# Tuning a nanobody against a Halostella universal stress protein

The surface this nanobody covers on a universal stress protein from Halostella combines exposed strands, a helix end and nearby loops. Acidic side chains sit there among arginines and small hydrophobic patches, facing the binder's CDR2 and CDR3 loops.

Target: MLYLVGTDSVHTSADICDYLESRLDGDDVVGIAVVESGGGTAERDRREALNVLRVRLSAVATVGTAVRNGTVAEELREAIAERDADELVVCSRRGGPGANLGPGGSVGDLIADPPLPVTVVPRSP

Starting nanobody: QVQLQESGGGLVQPGGSLRLSCAASGFTVSNYAMGWFRQAPGKEREFVAASYVRDDFTNYADSVKGRFTISTDNAKNTVYLQMNSLNSGDTAVYYCAASKRIIRRGSPSGGIDYWGQGTQVTVSS

This is the structural model for those sequences.
Amino acid sequence: MLYLVGTDSVHTSADICDYLESRLDGDDVVGIAVVESGGGTAERDRREALNVLRVRLSAVATVGTAVRNGTVAEELREAIAERDADELVVCSRRGGPGANLGPGGSVGDLIADPPLPVTVVPRSP
Amino acid sequence: QVQLQESGGGLVQPGGSLRLSCAASGFTVSNYAMGWFRQAPGKEREFVAASYVRDDFTNYADSVKGRFTISTDNAKNTVYLQMNSLNSGDTAVYYCAASKRIIRRGSPSGGIDYWGQGTQVTVSS
């Protein structure tokens, strides 16, 4: 299968890896991290997040990574379609009921009308 | 006009090496998923290797992993396949492939946008 992973931080990536490591067996993973604003610092943080996926998952999967610029939900939709992904994996936000799912913005519209199966990994304390 | 032109095929002894080249024109290779397929006599065309520079993603068939290396020279708009430790099972016509969609293990040949004409590789004692 081809899993598309949306991440924004080392913490998010680690939680997703904790979920995926035991579920992958020669699958393909493409990590997408989106920069909405913040210049070079934000890009560096996104690349660090993606590197966690590569380091943790390469023993059990083929891993690709890309940094995108734009709105999180729109960039994820485009990435899914461009790769014919089988499943999207994202992490929940910490917080109360109705919290946005995903980093720095809402992926709620994507989850409400998903073009593919979506897995939402609980964020660890 | 899109064209893919392969070169570098030939006759080689078992254990030998060859390097295939695929020069592309009419599009930029870094914007496409680039790959190699092969077809032995009486068999269907099968996936060998693929690279999508945009995702830093590289994928190999199990039968060639560790022996073959796909690479891209963006300045020359050319894709390579370095083939080492060749054996008789590698005898086939090798085709360069390009697609707007990701190419990976299990990708059907029918989903490929562009093909080269093929180059013969023969491994014989």

All structures and binding outcomes here are computed, not measured. Numbering is sequential along each chain, and residues belong to the binder unless marked as the target's. Each variant is built on, and compared with, the best so far: the working design.

## 1. D55→S and R104→N

Q: What would you expect from D55→S with R104→N?

A: A large predicted decline. D55 in CDR2 forms a salt bridge with target R83, and R104 in CDR3 bridges target D28 and D86. Neutral replacements cannot keep these pairings, and the variant has no reliable pose. Either substitution could be responsible.

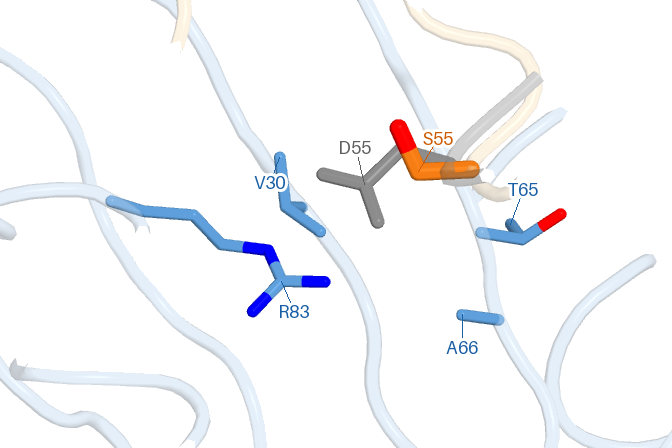
D55→S overlaid on the earlier pose near target V30, T65 and R83, with the old side chain gray, the new orange and the target blue. Only one of the repeated predictions is pictured each time, with dashes for its possible hydrogen bonds; the text goes by what most predictions agree on, which may be fewer bonds.

## 2. I102→G

Q: Is the I102→G variant predicted to bind more tightly?

A: No, more weakly. I102 in CDR3 rests against target R83. Glycine removes that side chain and may loosen the loop, though the pose is too uncertain to tell.

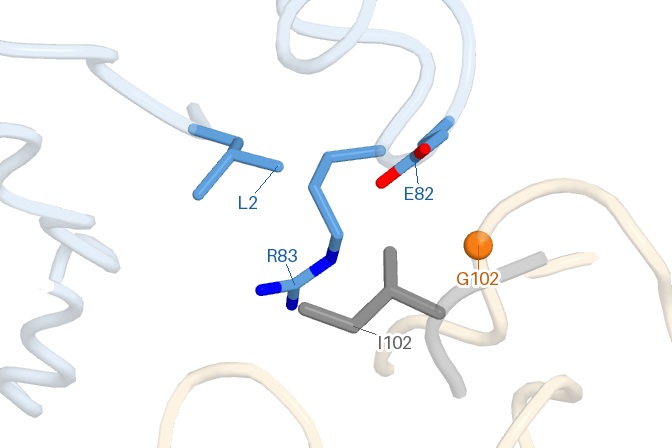
I102→G near target L2, E82 and R83.

## 3. K100→R and I102→L

Q: Do K100→R and I102→L strengthen predicted binding?

A: Yes, and both are carried forward. Position 100 only grazes target E82 either way. L102 still packs against target R83 and adds a backbone-to-backbone hydrogen bond with target E82. Nearby, R105 gains a salt bridge to target D28, while D55 leaves target V30. Leucine may seat CDR3 better, but neither substitution is tested alone.

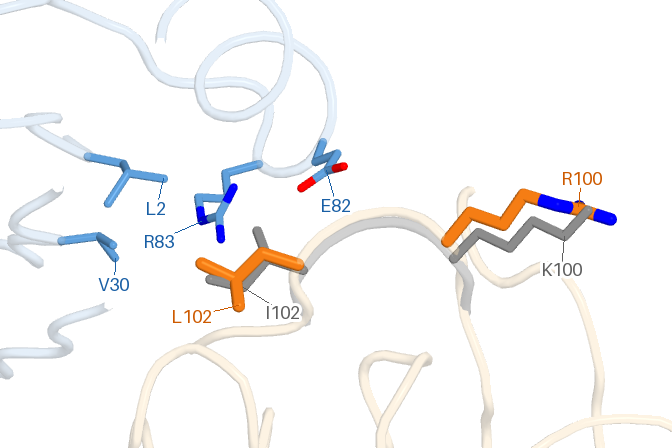
I102→L and K100→R near target E82 and R83.

## 4. R104→H

Q: Does R104→H lose predicted affinity?

A: Yes, a great deal. Arginine lies against target L2 and D28 while pairing with target D28 and D86. Histidine is shorter and mostly uncharged, so it probably cannot span these acids. No dependable pose emerges.

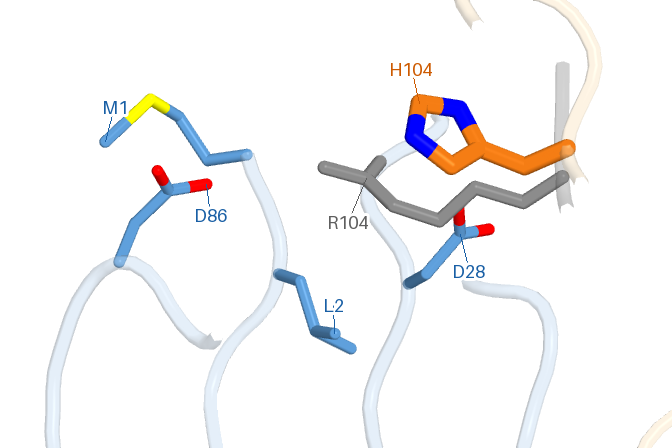
R104→H overlaid on the earlier pose near target L2, D28 and D86.

## 5. R101→S

Q: Would R101→S help or hurt?

A: It hurts predicted binding. R101 in CDR3 forms a salt bridge with target D84, whereas serine merely brushes target E82. R104 also loses its bridge to target D28. New packing by N59 and L102 apparently cannot compensate.

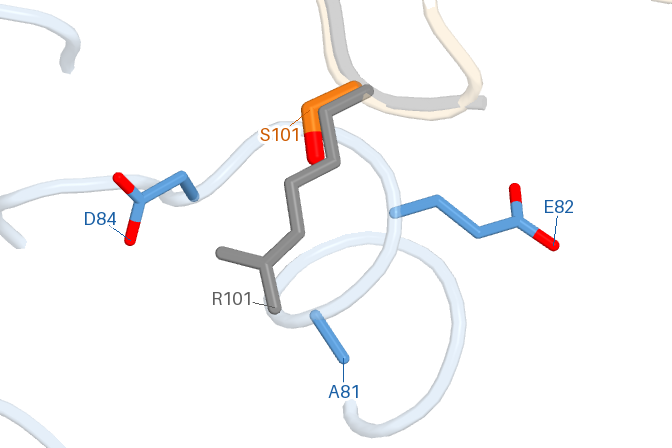
R101→S near target A81, E82 and D84.

## 6. R54→A and R104→H

Q: What would you anticipate from R54→A with R104→H?

A: A steep predicted decline. Alanine at CDR2 position 54 removes a positive charge close to target R68, which might relieve repulsion. But H104 offers only a hydrogen bond to target D28 in place of arginine's salt bridges. Variant 4 suggests that histidine is enough to explain the drop.

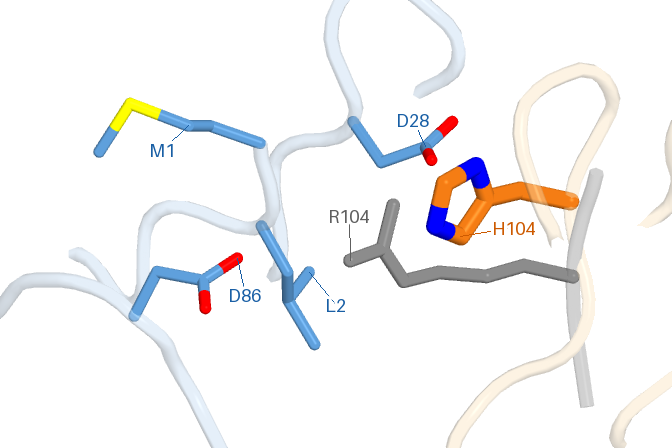
R104→H near target M1, L2, D28 and D86.

## 7. R105→L

Q: Does the R105→L variant bind more tightly in the model?

A: No, binding is weaker. R105 in CDR3 hydrogen-bonds to the backbone of target G26 and pairs with target D28. Leucine can do neither and finds no lasting contact, suggesting that this spot suits a polar side chain.

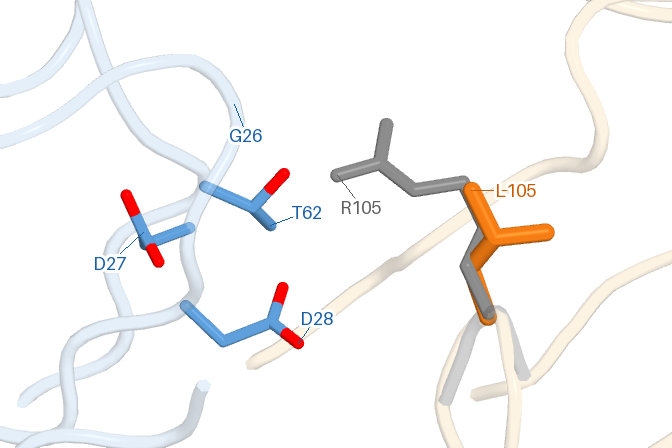
R105→L near target G26, D27 and D28.

## 8. Y52→D

Q: Does Y52→D bring stronger predicted binding?

A: No, it weakens. Y52 in CDR2 only skims target R83, and aspartate fails to engage it despite the opposite charge. Binder R54 trades target R68 for another like-charged neighbour, target R83, and N59 loses its hydrogen bond to target D28. Tyrosine may help shape the loop.

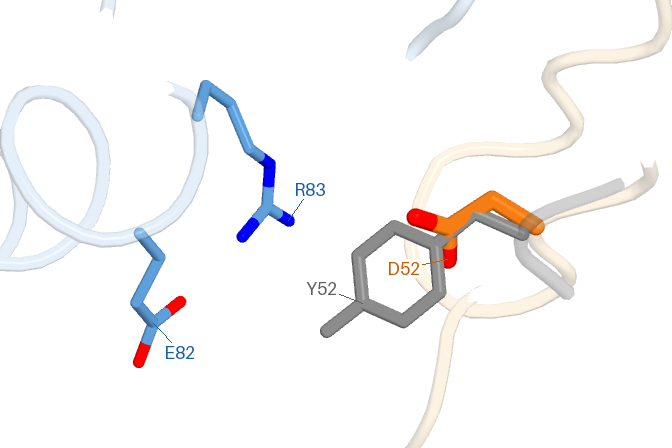
Y52→D near target E82 and R83.

## 9. N31→S

Q: Does N31→S cost predicted affinity?

A: No, affinity is about the same. Neither residue at this CDR1 position makes steady contact with the target. The working design keeps asparagine.

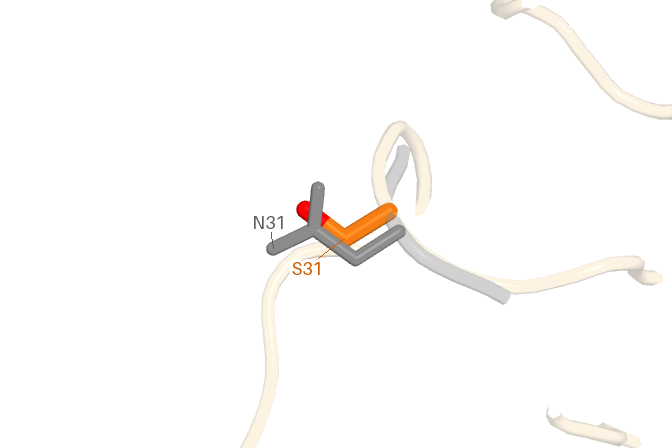
N31→S, with no target residue close enough to draw.

## 10. D55→A and R101→D

Q: Would D55→A with R101→D help or hurt?

A: The pair is predicted to hurt badly. Alanine cannot pair with target R83, and D101 puts a negative charge where arginine met target D84. Both are plausible causes, but there is no trustworthy pose to inspect.

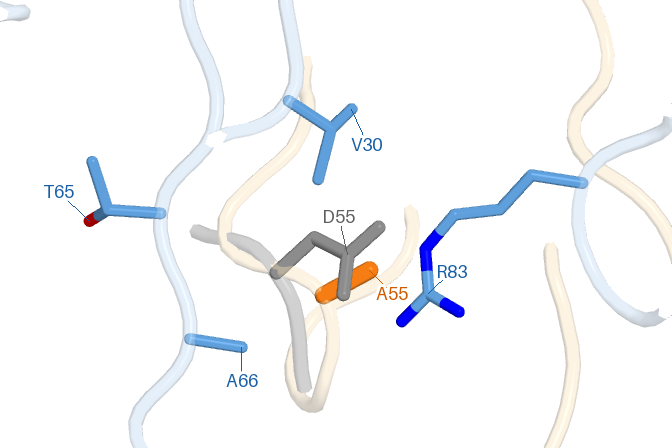
D55→A overlaid on the earlier pose near target V30, T65 and R83.

## 11. F57→Y and R101→K

Q: What would you expect from F57→Y with R101→K?

A: A predicted improvement, and both join the working design. In CDR2, Y57 keeps phenylalanine's packing on target D28, T62 and G64, gives up target V30 and adds a hydrogen bond to target D28. K101 preserves the bridge to target D84, while R105 loses its bridge to target D28. The new hydroxyl is a tempting explanation, but its effect is not isolated.

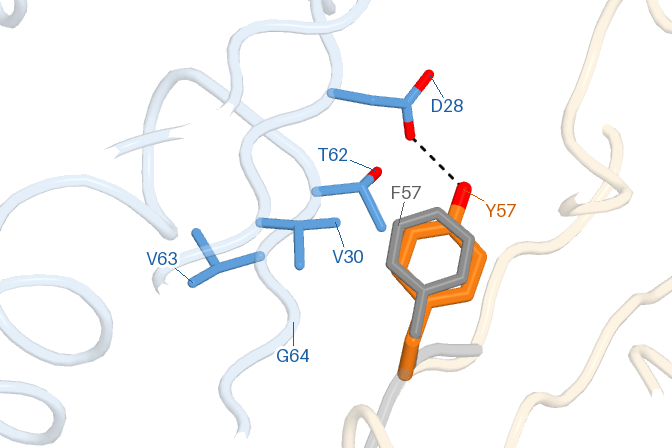
F57→Y near target D28, V30, T62 and G64.

## 12. R54→A and R104→H

Q: On this updated background, do R54→A and R104→H tighten predicted binding?

A: No, it weakens, though less sharply than in variant 6. A54 again removes the charge near target R68. H104 packs against target D28 and hydrogen-bonds to it, but the salt bridges and the contact with target L2 are gone.

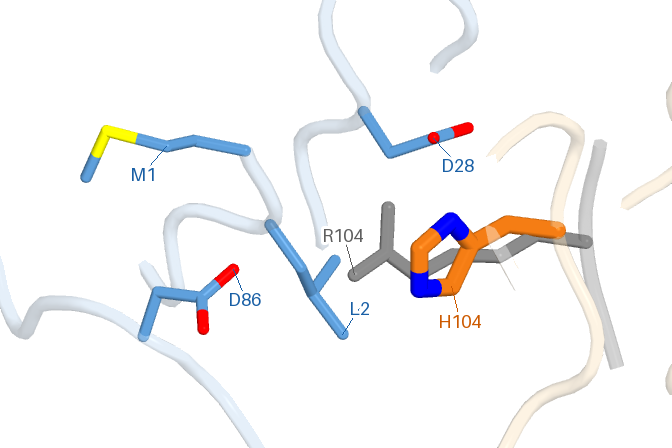
R104→H beside target L2, D28 and D86.

## 13. Y57→K and R100→K

Q: Do Y57→K and R100→K produce stronger predicted binding?

A: No, it is far weaker. K57 stretches along the target strand from T62 to G64 and forms a salt bridge with target D28, while R104 loses its own bridge to that acid. Position 100 stays peripheral. Lysine may be competing with R104, although the two substitutions cannot be separated.

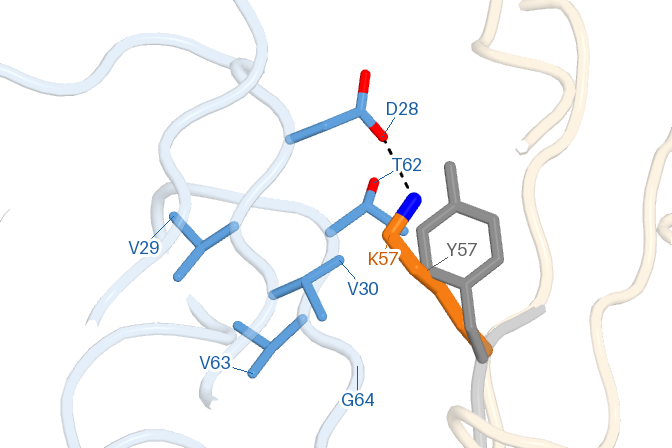
Y57→K near target D28, V30, T62, V63 and G64.

## 14. L102→P

Q: Does L102→P lose predicted affinity?

A: Yes, heavily. Proline still packs against target R83, but the backbone hydrogen bond with target E82 disappears. Proline has no amide hydrogen to donate and restricts the loop's shape, and both may matter.

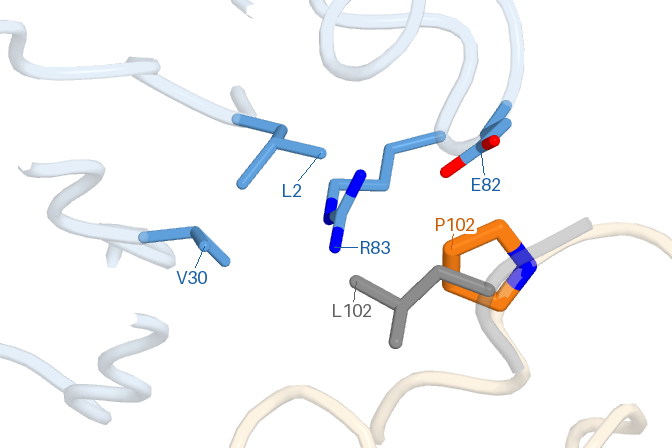
L102→P near target L2, E82 and R83.

## 15. D55→P and Y57→L

Q: Would D55→P with Y57→L help or hurt?

A: Predicted binding suffers greatly, and the pose is unresolved. Proline cannot pair with target R83 and may disrupt the backbone hydrogen bond to target T65. Leucine lacks the ring and hydroxyl that tyrosine presents to target D28. Either could contribute.

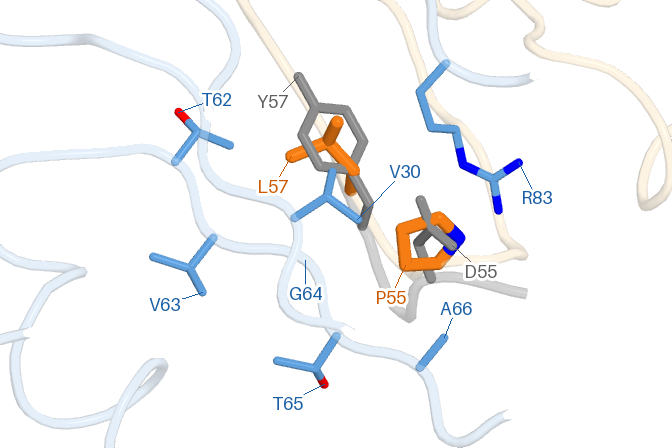
D55→P and Y57→L overlaid on the earlier pose near target T62, G64, T65 and R83.

## 16. N59→S

Q: What would you anticipate from N59→S?

A: A predicted improvement, which is carried forward. N59 in CDR2 packs against target T62, while the smaller serine makes only glancing contact. The contacts do not explain the gain.

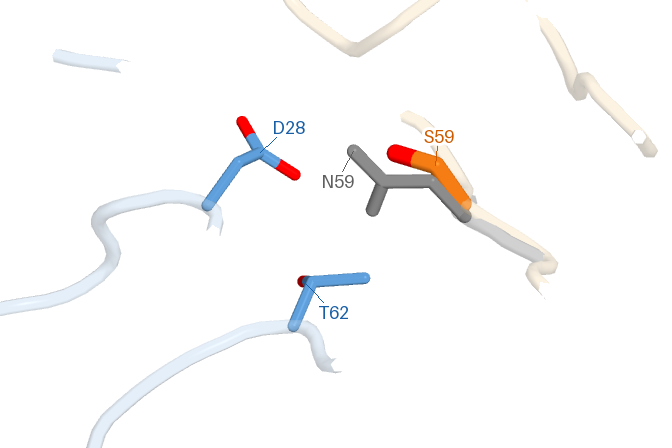
N59→S near target D28 and T62.

## 17. K101→R and R104→H

Q: With K101→R and R104→H, is binding predicted to be tighter?

A: No, much weaker. R101 packs against target E82 and D84 without lysine's salt bridge, and H104 retains only packing on target D28. Arginine at 101 made that bridge in earlier designs, so histidine is the likelier cause.

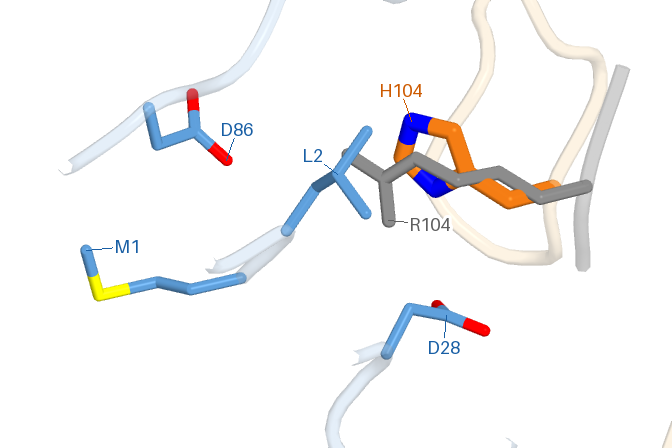
R104→H among target M1, L2, D28 and D86.

## What this target wants

The best design is variant 16, carrying F57→Y, N59→S, K100→R, R101→K and I102→L. It is predicted to bind far better than the start, with a confidently modelled interface.

Final nanobody: QVQLQESGGGLVQPGGSLRLSCAASGFTVSNYAMGWFRQAPGKEREFVAASYVRDDYTSYADSVKGRFTISTDNAKNTVYLQMNSLNSGDTAVYYCAASRKLIRRGSPSGGIDYWGQGTQVTVSS

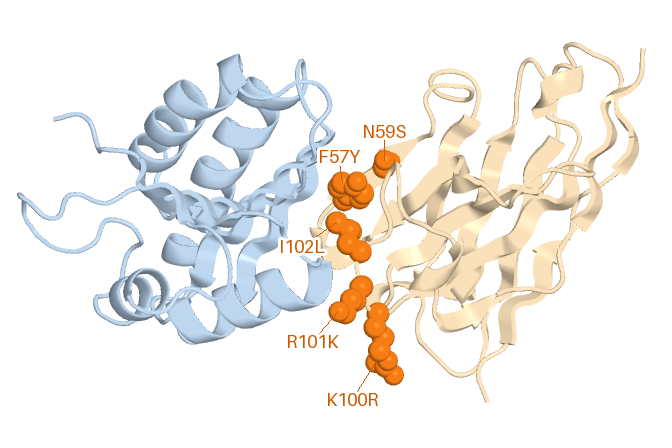
The final complex, with the target pale blue, the binder pale orange and the changed side chains as orange spheres.

In CDR3, the predictions favor long, positive side chains facing the target's acids, above all R104 for target D28 and D86. Position 101 suits lysine or arginine opposite target D84, and R105 reaches the backbone of target G26. Position 102 suits leucine, which packs on target R83 while its backbone bonds to target E82.

In CDR2, they favor keeping D55 for target R83 and T65, and an aromatic ring at 57 across target D28, T62 and G64, though neither position is changed alone. D56 pairs with target R54 throughout the start and final models but is never substituted. Tyrosine is preferred to aspartate at 52, and serine to asparagine at 59.

The predictions argue against histidine at 104, glycine or proline at 102, and removing the positive charge at 101 or 105. They also caution against adding a salt bridge to an acid that another binder residue already engages.